A tyrosine stands out from a helix, surrounded by acidic side chains, at the site this nanobody faces. The target is a polymerase nucleotidyl transferase domain-containing protein from Bacteroidales, possibly just one domain of it. All structures and outcomes here come from a prediction model, and real binding may differ.

Target sequence: MKRPQIVEQIRKALAQVAPDAQAILYGSEARGEARPDSDIDLLILVDGNKLTVNEEDRIITPLYDIEIETGVQINARVLLKKIWENRPFQTPFIFNVMKEGIVL

Starting nanobody: QVQLQESGGGLVQPGGSLRLSCAASGSISSLLRMGWYRQDPGKGRELVALIARSGRATYAGSVKGRFTISRDNAKNTVYLEMSSLKPEDTAVYYCNAIRRTEDGGLEEFWGQGTQVTVSS

Numbering runs sequentially along each chain, without an antibody scheme. At the start, the binder's CDR2 lies along the helix bearing target D57, T61 and Y64, while CDR3 meets the strand bearing target N75, A76 and R77. Mutations are always in the binder, and each mutant is built on and compared with the working design, the best so far.

The first mutant is A52→L/R56→Y/I98→L. Binder A52 rests on target D57, R56 on target T61, and I98 grazes target Q73 and N75. Predicted binding is essentially unchanged, so the starting design stays. L52 reaches further, to target I60 and Y64, while Y56 keeps T61 and L98 remains peripheral. Binder T58 loses target Y64, which may offset the added contact.

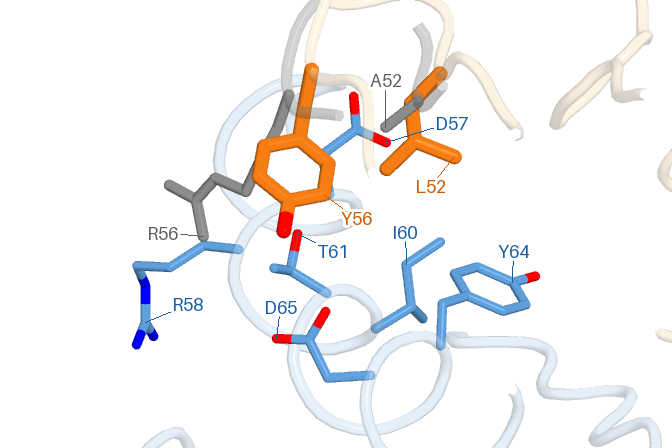
A52→L and R56→Y near target D57, I60, T61 and Y64, with old side chains gray, new ones orange and target residues blue. The close-ups each come from a single predicted structure, whose polar contacts are dashed; the description keeps to bonds found in a majority of the models.

In T58→R/R100→Y, the threonine lies against target Y64 and D65, and the arginine pairs with target E56 but also sits against target R77. The result is a predicted gain, and this becomes the working design. Binder R58 forms a salt bridge with D65 and adds T61. Y100 lies on target A76 and R77, hydrogen bonding to the A76 backbone. The new charge pair and the relief of repulsion from R77 could each contribute.

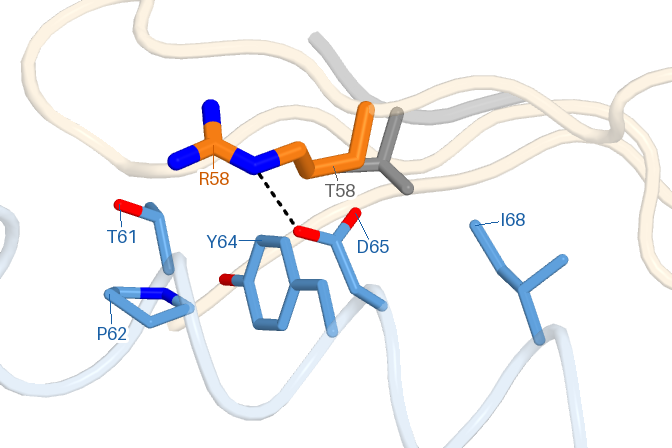
T58→R beside target T61, Y64 and D65.

R33→Q/Y59→S replaces a CDR1 arginine that leans on target Y64 and pairs with target E67, along with a tyrosine that skims target I68. Predicted binding is much weaker, and the mutant is dropped. The model cannot place it reliably. Glutamine lacks the charge for a salt bridge, making position 33 the likelier cause.

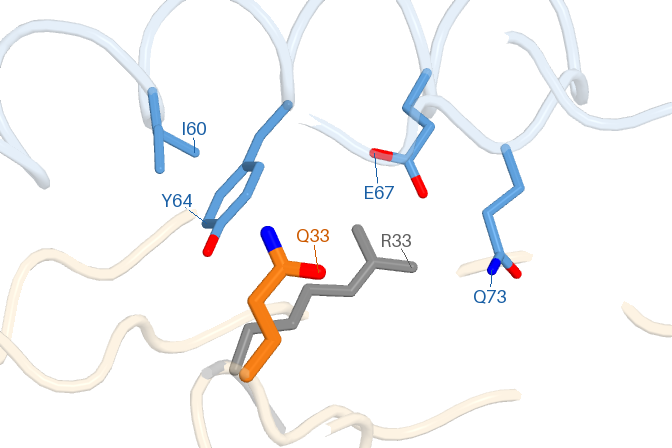
R33→Q laid onto the working design's pose, near target Y64 and E67.

L50→H/Y100→F alters the leucine against target Y64 and the tyrosine on target A76 and R77. A large predicted loss rules the pair out, with no dependable binding mode. A polar histidine may suit the face of Y64 poorly, and phenylalanine lacks the hydroxyl for hydrogen bonding, but this mutant cannot separate the two effects.

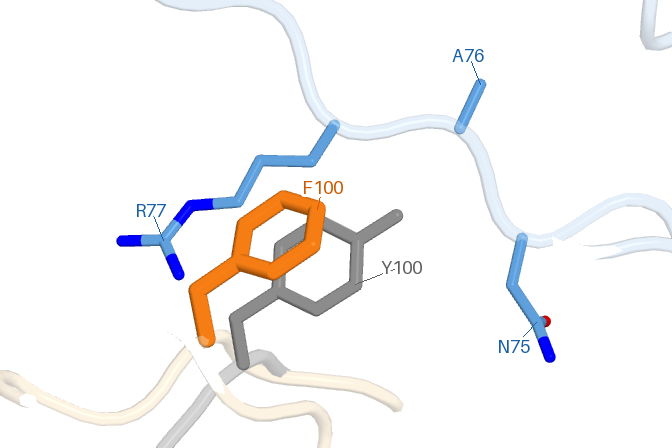
Y100→F beside target N75, A76 and R77.

R56→Y is next tested alone, where the arginine now spans target D57, R58 and T61. Predicted binding is reduced, and the arginine stays. The tyrosine holds only T61, and the binder's own R58 loses that residue. In this setting the rigid ring seems to cover less of the helix.

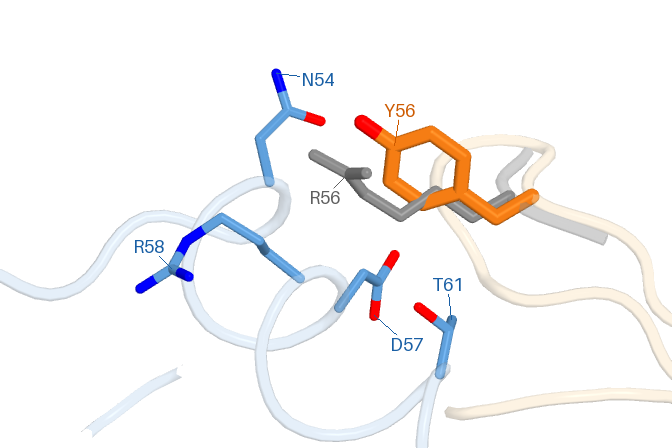
R56→Y facing target D57, R58 and T61.

For S54→P/Y100→E, the serine hydrogen bonds to target D57 through both backbone and side chain, and the tyrosine lies on target A76 and R77. Predicted binding falls sharply, so neither mutation is kept. No reliable complex emerges. Proline has neither an amide hydrogen nor a hydroxyl to offer D57, and glutamate gives up the ring, so either could be responsible.

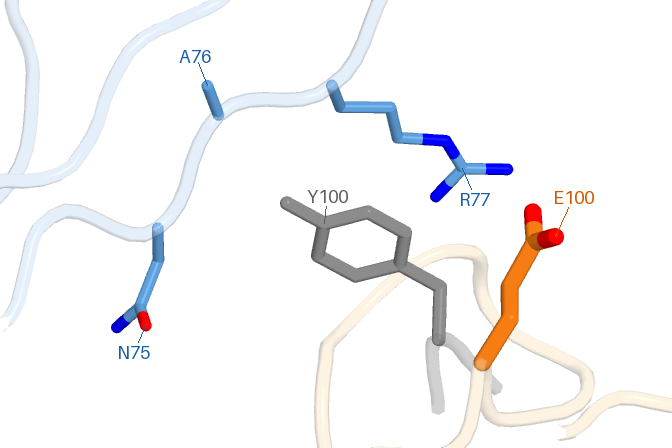
Y100→E laid onto the working design's pose, by target N75, A76 and R77.

L32→Y/R58→M changes a leucine in loose contact with target E56, I60, Y64 and A76, and the arginine paired with target D65. This brings a large predicted loss and is discarded. Y32 meets target I60 and bonds to the A76 backbone, and M58 lies on target Y64 and I68. However, the salt bridge is gone, and binder A52 and R53 lose contacts with D57 on the target. Nonpolar contact apparently fails to make up for a loosened CDR2.

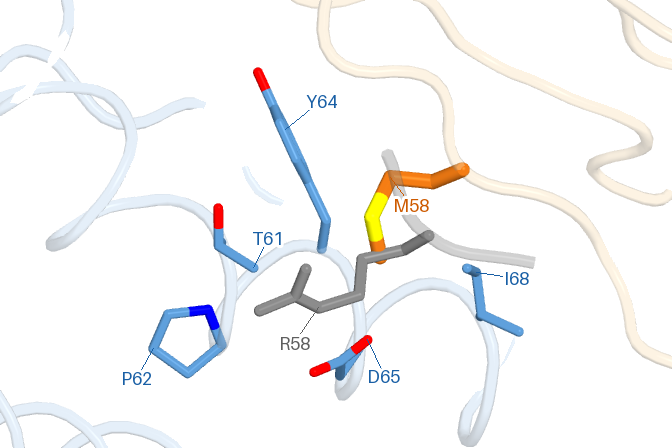
R58→M near target Y64, D65 and I68.

G104→I acts on a CDR3 glycine that only brushes target R77 and F93. Predicted binding is improved, and I104 joins the working design. The isoleucine itself hardly meets F93, so its own contacts do not explain the result. Elsewhere, binder L32 reaches target R77 and binder Y37 bonds to target E67. A branched residue in place of flexible glycine may help by shaping the loop.

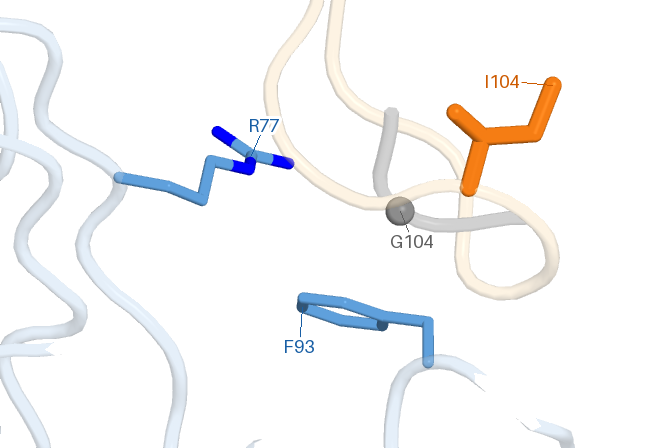
G104→I near target R77 and F93.

R33→S/T101→I/D103→F combines a change to the arginine on target Y64 and E67 with changes to two residues at the fringe of target F93. Predicted binding is far weaker, and the working design stands. The mutant's placement is uncertain. Short, neutral serine cannot replace the bridge to E67, though the CDR3 mutations may share the blame.

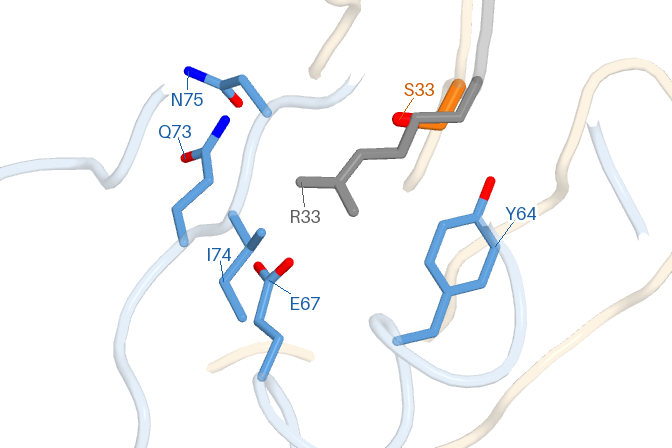
R33→S laid onto the working design's pose, near target Y64 and E67.

In A52→T/R56→Y/L106→F, the alanine touches target D57 and Y64, the arginine spans target D57, R58 and T61, and the leucine meets target Y26, N75 and A76. Predicted binding is stronger, and all three are carried forward. T52 adds a hydrogen bond to D57, Y56 preserves the arginine's contacts, and F106 extends to target D41 and R77. A small hydroxyl suits the aspartate and a broad ring suits the strand surface, but the credit cannot be divided here.

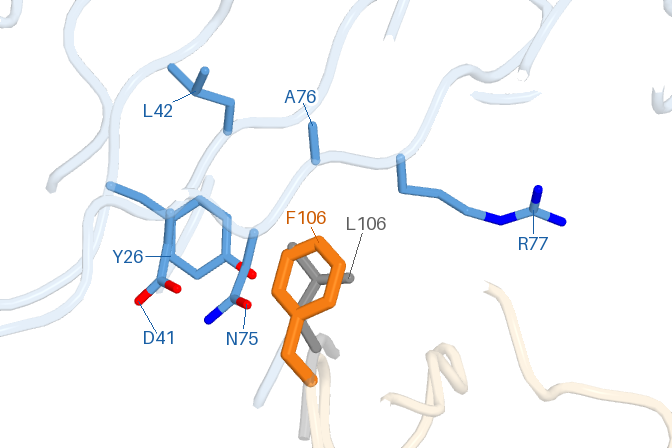
L106→F against target Y26, D41, N75, A76 and R77.

Y100→R/I104→L/F106→L reworks CDR3, where Y100 now sits among target L43, R77 and F93, I104 skims F93, and F106 covers the patch around target Y26 and N75. The outcome is a predicted loss, and the mutant is set aside. L104 gains a broad contact including target L79, W84 and P88. Yet R100, though paired with target E56, again crowds R77, and L106 misses Y26 and D41. Losing the two rings probably outweighs the new surface.

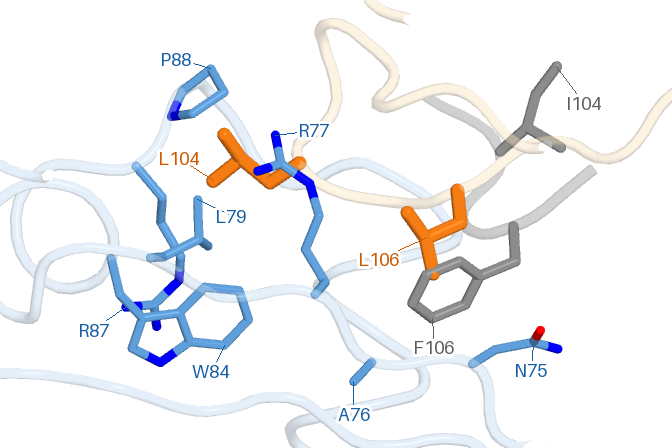
F106→L and I104→L among target N75, R77, L79, W84 and P88.

Y56→H/D103→E swaps the ring over target D57, R58 and T61 and lengthens an aspartate at the edge of target T91 and F93. Predicted binding hardly moves, and the working design is retained. H56 keeps D57 and T61, and E103 stays marginal, suggesting some latitude at both positions.

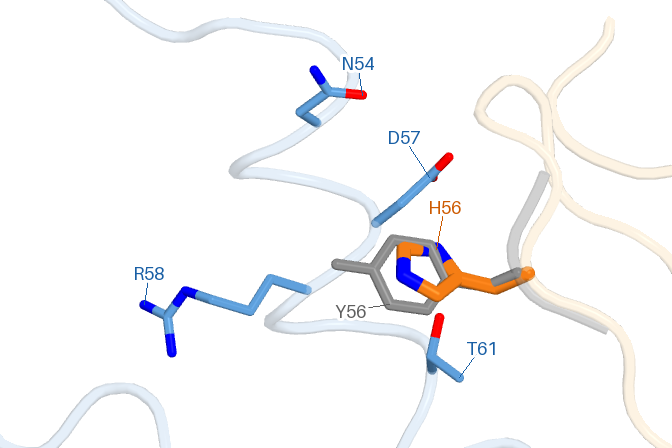
Y56→H facing target D57, R58 and T61.

Y56→R alone restores the original residue opposite target D57, R58 and T61. There is no clear predicted gain or loss, so Y56 remains. Arginine touches the same residues as tyrosine. The earlier three-mutation gain therefore probably comes from T52, F106 or both, and the preference at 56 seems to depend on the rest of the design.

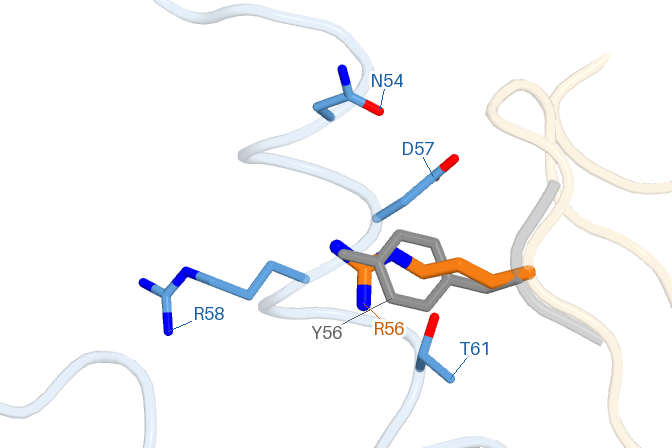
Y56→R facing target D57, R58 and T61.

L50→Q/Y100→N/D103→T alters the leucine on target Y64, the ring among target L43, R77 and F93, and the aspartate near target T91. Predicted binding is greatly reduced, and none is adopted. The model finds no convincing arrangement. Polar amides at 50 and 100 plausibly remove nonpolar contact from both halves of the site.

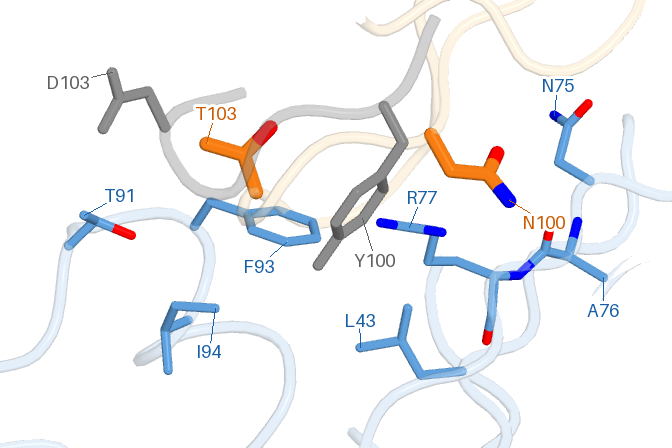
Y100→N and D103→T laid onto the working design's pose, near target L43, R77, T91 and F93.

Y56→F/Y100→F/G105→L changes the tyrosines on the target's helix and at its R77 and F93, plus a glycine that grazes target Y26 and F93. Predicted binding is about the same, and the working design carries on. F56 keeps the helix contacts, F100 retains R77 and F93, and L105 settles against F93. Neither hydroxyl looks essential here, which points toward L50→H as the cause of the earlier loss with F100.

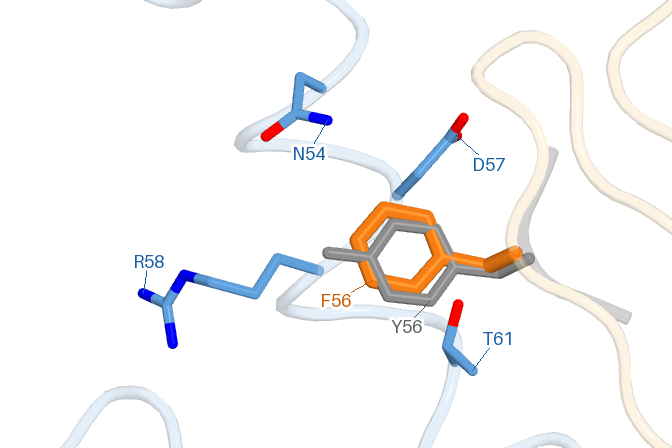
Y56→F over target D57, R58 and T61.

R33→I singles out the arginine that lies on target Y64 and pairs with target E67. A large predicted loss follows, and R33 stays. The mutant has no trustworthy placement. Nonpolar bulk alone appears unable to stand in for a long, charged side chain.

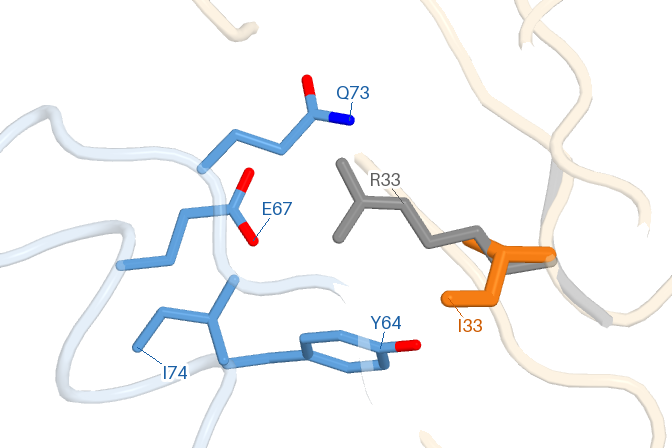
R33→I laid onto the working design's pose, near target Y64 and E67.

R33→H puts a ring at the same spot by target Y64 and E67. Predicted binding is much weaker, so this too is dropped, and the complex is again poorly defined. Histidine is shorter and mostly neutral, and probably cannot sustain the salt bridge.

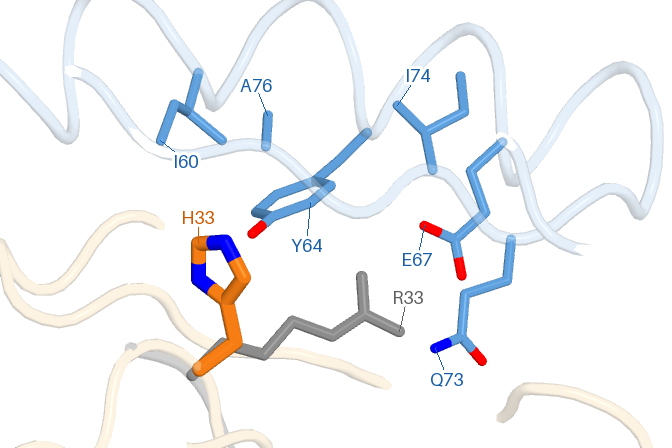
R33→H laid onto the working design's pose, near target Y64 and E67.

R58→L/F106→Y changes the arginine paired with target D65 and the ring covering target Y26, D41, N75, A76 and R77. Predicted binding drops steeply, and the mutant is not kept. L58 touches target T61 and Y64 but cannot pair with D65. Y106 hydrogen bonds to target D39 and N75 while leaving most of its former patch. Either could hurt, though the lost salt bridge echoes the R58→M mutant.

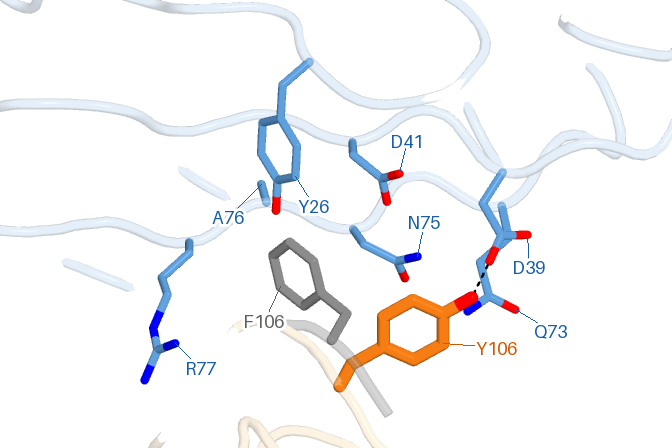
F106→Y near target Y26, D39, D41 and N75.

The best design overall carries A52→T/R56→Y/T58→R/R100→Y/G104→I/L106→F. Its predicted binding is far stronger than the starting nanobody's, and its interface is modelled with confidence.

Final sequence: QVQLQESGGGLVQPGGSLRLSCAASGSISSLLRMGWYRQDPGKGRELVALITRSGYARYAGSVKGRFTISRDNAKNTVYLEMSSLKPEDTAVYYCNAIRYTEDIGFEEFWGQGTQVTVSS

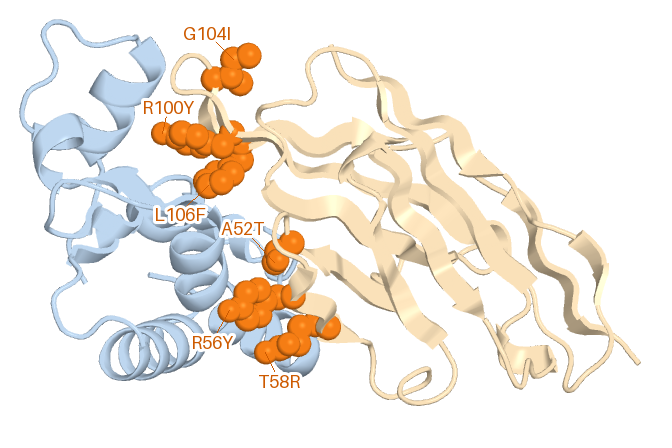
The final complex, with the target pale blue, the binder pale orange and side chains that differ from the start as orange spheres.

Along the target's acidic helix, the predictions favor arginines at binder positions 33 and 58, paired with target E67 and D65. The case for R33 is firmest, since single substitutions there cause large predicted losses, whereas R58 is only removed alongside other mutations. They also favor nonpolar L50 against target Y64, and small hydroxyl side chains at 52 and 54 for target D57. Position 56 accepts arginine or several rings in the final background.

On the strand side, the predictions favor an aromatic ring at 100 against target R77 and F93, phenylalanine at 106 over target Y26 and N75, and isoleucine over glycine at 104. They argue against neutralizing either arginine and, from combined mutations only, against polar residues at 50, proline at 54, and charged or small polar residues at 100.